Engineer: The target is an IDEAL domain-containing protein from Bacillaceae, possibly just one domain of it. Its site is largely helical, with two stretches of loop, and the binder is an antibody Fv.

Target sequence: MENVKNHYKSLLLDYQEASRVFIETGRMSLLAYALERLEQFERKFIEAYSLEELLELQLELFPDGTLTTSEVI

Starting Fv: VH: EVQLVQSGAEVKKPGESLKISCKGSGYNFGRSFTAWVRQMPGKGLEWMGMIDQFNSNTRYSPSFQGQVTISADKSITTAYLQWSSLKASDTAMYYCARITVATGGAMDYWGQGTLVTVSS VL: DIVMTQTPLSSPVTLGQPASISCRSSQSLVDEDGNIYLSWLQQRPGQPPRLLIYKGSNRFSGVPDRFSGSGAGTDFTLKISRVEAEDVGVYYCMQNLQAPRTFGGGTKVEIK

How do they meet?

Analyst: All structures and outcomes here are model predictions, untested by experiment. Numbering is sequential along each chain, not an antibody scheme. VH F33, M50, I99 and V101 cover a hydrophobic patch formed by target F22, I23, M28, L31, A32 and L35. VH R31 forms a salt bridge with target E42.

Engineer: What comes of VH N57F + VH R59M + VL R101Y?

Analyst: This candidate scores level with the start, which remains the current lead. In CDR-H2, VH F57 rests against target R20 and I23, while VH M59 loses arginine's hydrogen bond to the target E24 backbone. VL Y101 gains one to the target G26 backbone. The gains and losses may cancel.

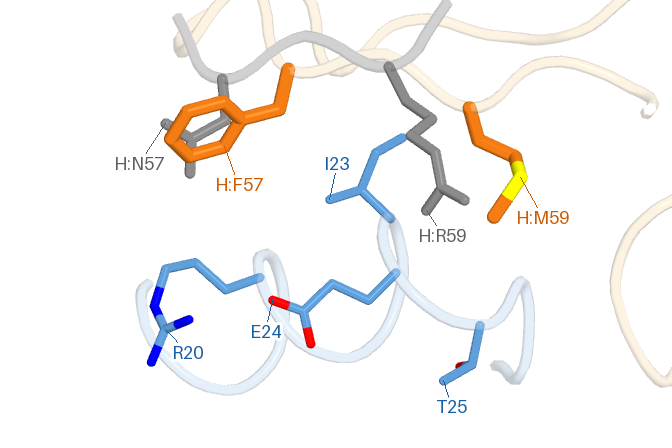
VH R59M + VH N57F near target R20, I23 and E24, with old side chains gray, new ones orange and target residues blue. In every panel, a dashed line is a polar contact in that particular model; only those that persist from model to model count as bonds in the text.

Engineer: And VL Q98D?

Analyst: It is predicted to be tolerated, without displacing the lead. This CDR-L3 glutamine only grazes target T25, whereas aspartate forms a salt bridge with target R27. The charges match, but the cost of shedding water may offset their attraction.

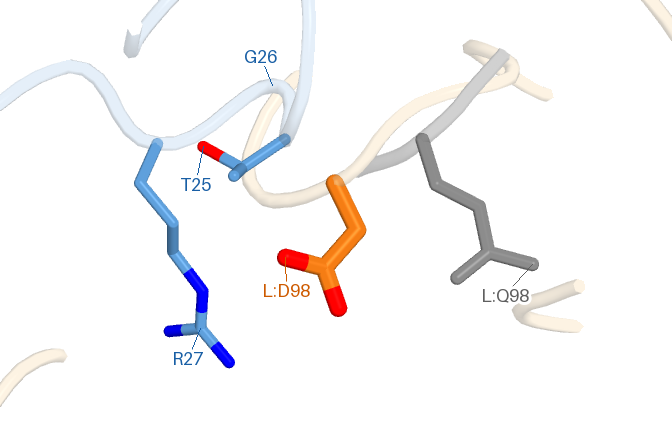
VL Q98D beside target T25, G26 and R27.

Engineer: What about VL R101V?

Analyst: Predicted binding is essentially unchanged. The CDR-L3 arginine brushes target F22, I23 and G26, and the shorter valine makes no lasting contact. Elsewhere, VL E32 pairs with target R27. The binder's arginine seems to contribute little in this pose.

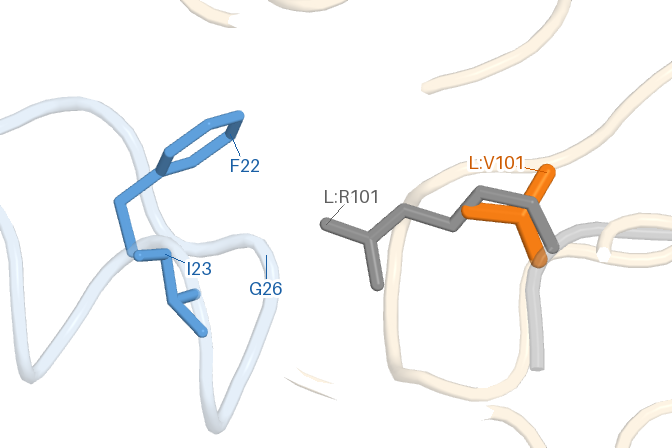
VL R101V with target F22, I23 and G26.

Engineer: How does VL D31Q fare?

Analyst: It scores about the same as the lead. The CDR-L1 aspartate has no steady partner, and glutamine merely skims target G26 through S29. The bridge from VL E32 to target R27 appears again, with no evident benefit.

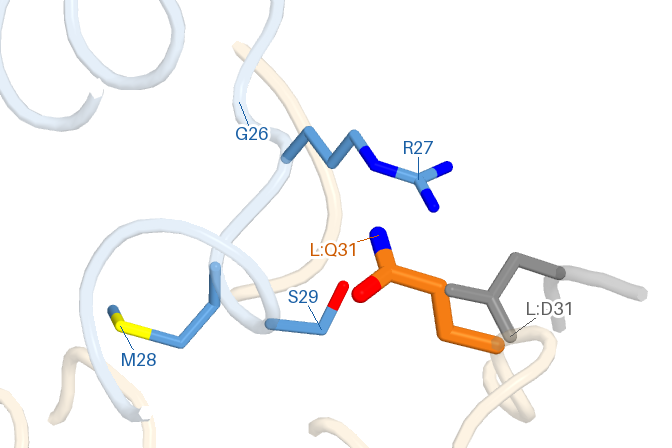
VL D31Q alongside target G26, R27, M28 and S29.

Engineer: What does VH I51R + VH D52E + VL Y37F do?

Analyst: It is predicted to diminish binding, so it is dropped. VH D52 in CDR-H2 hydrogen-bonds to target S19; the longer glutamate touches that serine without the bond. VH R51 stays marginal, like the isoleucine, and VL F37 still leans on target M28. VH N55 gains hydrogen bonds to target Q16, but the lost bond or a poorly accommodated arginine may outweigh them.

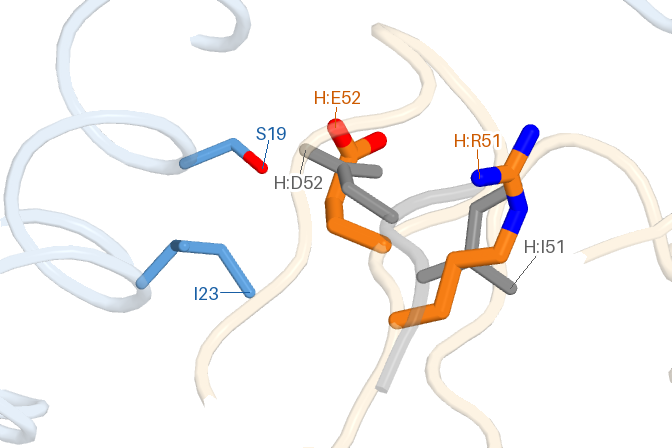
VH D52E + VH I51R near target S19 and I23.

Engineer: And VH R31I + VH D52I + VH N55M + VH G104D?

Analyst: That candidate is far less likely to bind, by the model, and cannot be placed reliably on the target. Isoleucines can supply neither the VH R31 bridge to target E42 nor the VH D52 bond to target S19. VH N55 is peripheral in the lead, while VH G104D adds charge where glycine lies near hydrophobic target M28. Any of these could contribute.

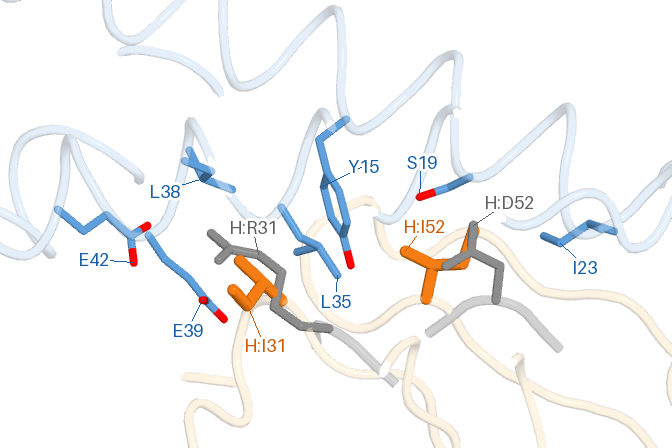
VH R31I + VH D52I with target Y15, S19, L38 and E42.

Engineer: What happens with VL Y37L?

Analyst: It is predicted to be tolerated, with no gain. The CDR-L1 tyrosine lies against target M28, a contact leucine gives up. New hydrogen bonds, from the VH G26 and Y27 backbones to target E71 and from VL E32 to target S29, may compensate.

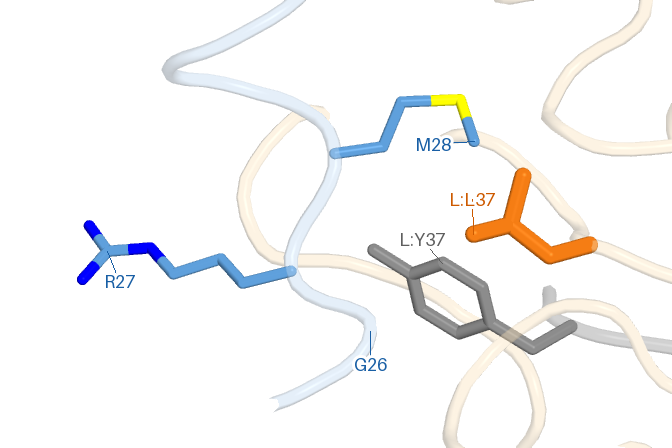
VL Y37L beside target G26, R27 and M28.

Engineer: How about VH F33W + VH M50Y + VH D52P?

Analyst: It scores far below the lead, and no dependable binding arrangement emerges. In the lead, VH F33 meets target F22 and L31, and VH M50 meets target I23. Larger aromatics may crowd this patch, while proline removes the bond to target S19 and could distort CDR-H2. Their effects cannot be separated.

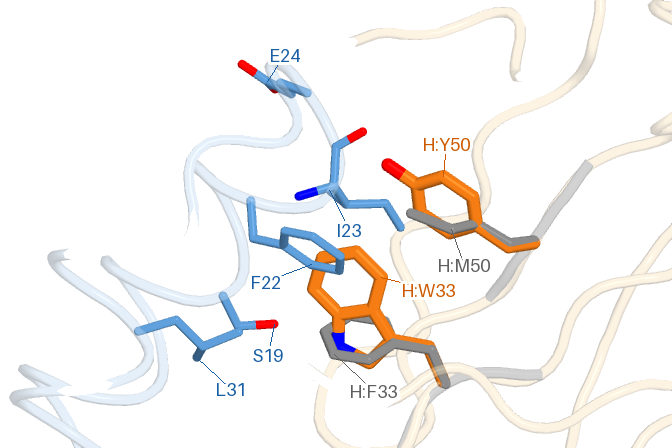
VH F33W + VH M50Y laid onto the earlier design's pose, with target F22, I23 and L31.

Engineer: What about VH R31K?

Analyst: It is predicted to boost binding and becomes the current lead. This CDR-H1 lysine keeps the bridge to target E42 and contact with L38, but exchanges target Y15 for L35 and E39. VH N57 also settles against target I23, and VL E32 and Y37 engage target R27. Retaining the charge with a different shape may let the Fv sit better.

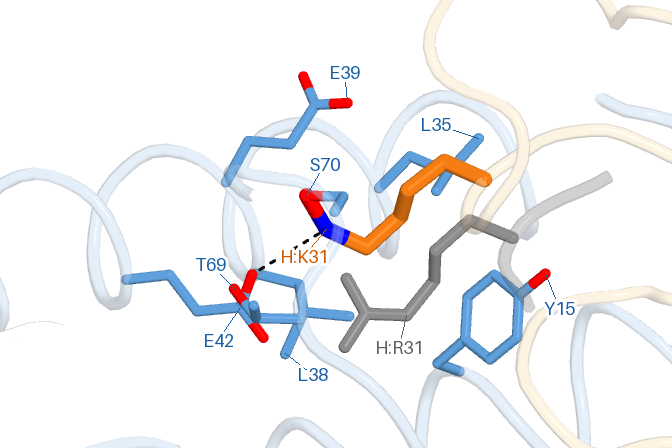
VH R31K among target Y15, L35, L38, E39 and E42.

Engineer: On that lead, what does VH G30L + VH K31R + VL Q98E + VL A99N do?

Analyst: It scores above the lead and is carried forward. VH L30 reaches target T66, where glycine only skirts target T68, and the restored arginine keeps the bridge to target E42. In CDR-L3, VL E98 replaces glancing contacts with a bridge to target R27. VL A99's backbone bond to target E24 gives way to bonds from N99 to the target I23 and T25 backbones.

The pose also shifts: VH D52 leaves target Y15 for I23, and VH M50 gains target F22. A better fit around that helix end and loop is plausible, but no single substitution earns the credit.

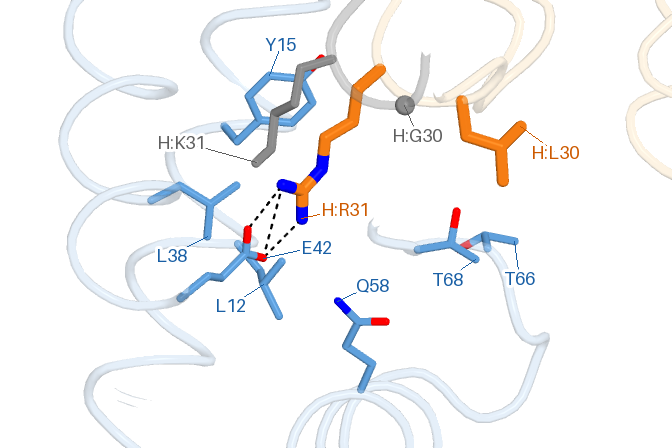
VH K31R + VH G30L with target L38, E42, T66 and T68.

Engineer: And VH F54A + VH N55S + VH T100I?

Analyst: The combination is predicted to be advantageous and becomes the current lead. VH F54 rests on target Q16, whereas alanine only grazes target T66. VH position 55 has no stable contact either way, and VH position 100 stays at the fringe of target M28. These contacts do not explain the improvement.

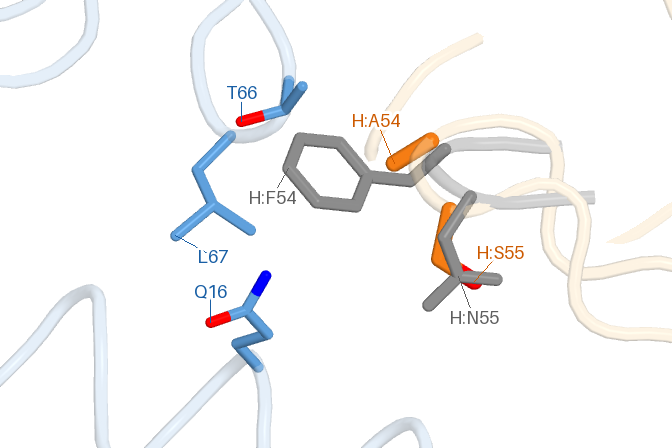
VH F54A + VH N55S near target Q16, T66 and L67.

Engineer: What comes of VH I99L + VH V101L + VH G105F?

Analyst: By the model, this candidate is less likely to bind, so the lead stays. In CDR-H3, VH V101 spans target M28, L31, A32 and L35; leucine retains only A32 and L35. VH L99 loses a faint touch on target F22. VH F105 reaches well beyond glycine to target F22, M28 and L31, while VL R101 loses target F22. The added bulk may displace existing packing.

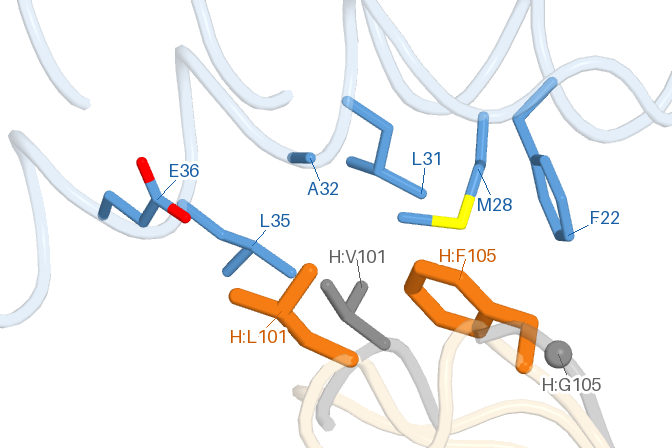
VH V101L + VH G105F with target F22, M28, L31, A32 and L35.

Engineer: How does VH F33P + VH G105M + VL E98N fare?

Analyst: It is predicted to be severely damaging. VH F33 in CDR-H1 covers target F22, I23 and L31, but proline reaches only F22. VH M105 adds contact with target F22 and M28. VL N98 reduces the bridge with target R27 to a hydrogen bond, and VL N99 loses its backbone bond to target T25. Removing the central aromatic ring is a plausible cause, though not an isolated one.

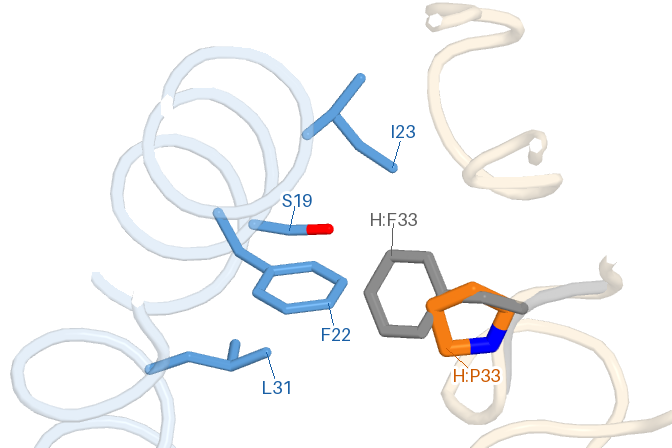
VH F33P beside target F22, I23 and L31.

Engineer: What about VH R59H + VH I100L + VH V101Y + VL E98L?

Analyst: It scores below the lead. VH H59 adds hydrogen bonds to the target I23 and E24 backbones, and VH L100 remains peripheral. VH Y101 bonds to target E39 but loses valine's contact with target L31. VL L98 touches target R27 without a charge, and VL D31 takes over the bridge. Both larger replacements for VH V101 lose target L31, suggesting that a compact side chain fits better.

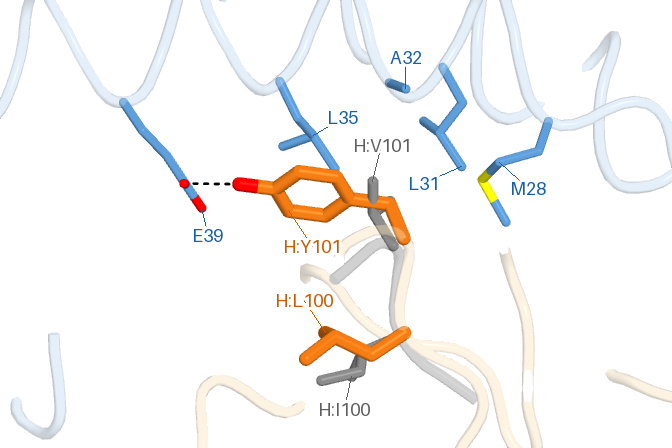
VH V101Y + VH I100L with target M28, L31, L35 and E39.

Engineer: And VH D52N + VL G56A + VL L97F + VL E98Q?

Analyst: It is about as likely to bind as the lead, by the model, and is not adopted. VH N52 keeps contact with target I23, VL F97 keeps target R27, and VL position 56 stays out of the interface. VL Q98 loses the bridge to target R27, but VL E32 forms one, perhaps compensating.

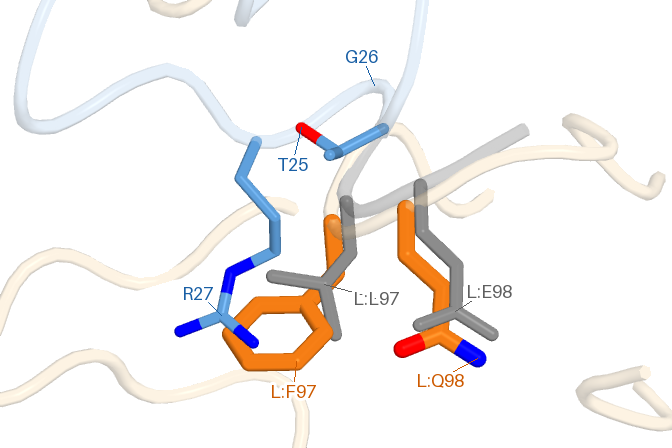
VL E98Q + VL L97F beside target T25, G26 and R27.

Engineer: Which design is best overall?

Analyst: The one carrying VH G30L + VH F54A + VH N55S + VH T100I + VL Q98E + VL A99N, with VH R31 restored. It scores far above the start, and its interface is predicted with confidence.

Its sequence: VH: EVQLVQSGAEVKKPGESLKISCKGSGYNFLRSFTAWVRQMPGKGLEWMGMIDQASSNTRYSPSFQGQVTISADKSITTAYLQWSSLKASDTAMYYCARIIVATGGAMDYWGQGTLVTVSS VL: DIVMTQTPLSSPVTLGQPASISCRSSQSLVDEDGNIYLSWLQQRPGQPPRLLIYKGSNRFSGVPDRFSGSGAGTDFTLKISRVEAEDVGVYYCMQNLENPRTFGGGTKVEIK

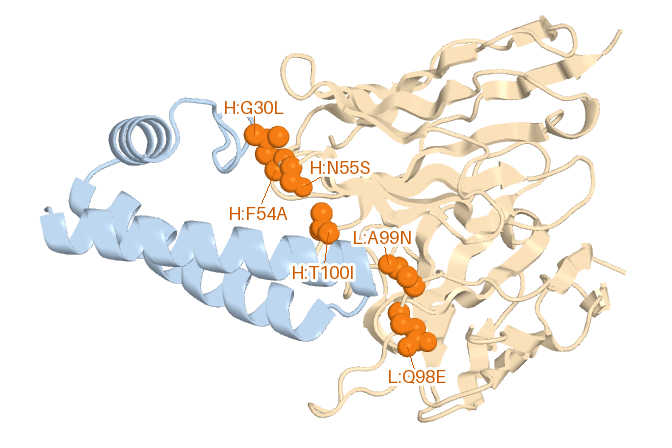
The final complex, with the target pale blue, the binder pale orange and side chains that differ from the start as orange spheres.

Engineer: What does this target want from a binder?

Analyst: The predictions favor a closely fitted hydrophobic center: aromatic VH F33 and flexible VH M50 over target F22 and I23, with compact VH V101 against target M28, L31, A32 and L35. At one edge, they favor a positive side chain at VH 31 facing target E42. At the other, polar VL N99 bonds to target backbone, and an acidic residue meets target R27, although that bridge brings no clear gain alone and need not come from VL 98. Aspartate or the similarly sized asparagine appears to suit VH 52, and VH 54 needs no ring.

They disfavor combinations that enlarge the central side chains, put proline at VH 33 or 52, or make VH 31 and 52 hydrophobic. Those cautions come from grouped substitutions, so each individual penalty remains an inference.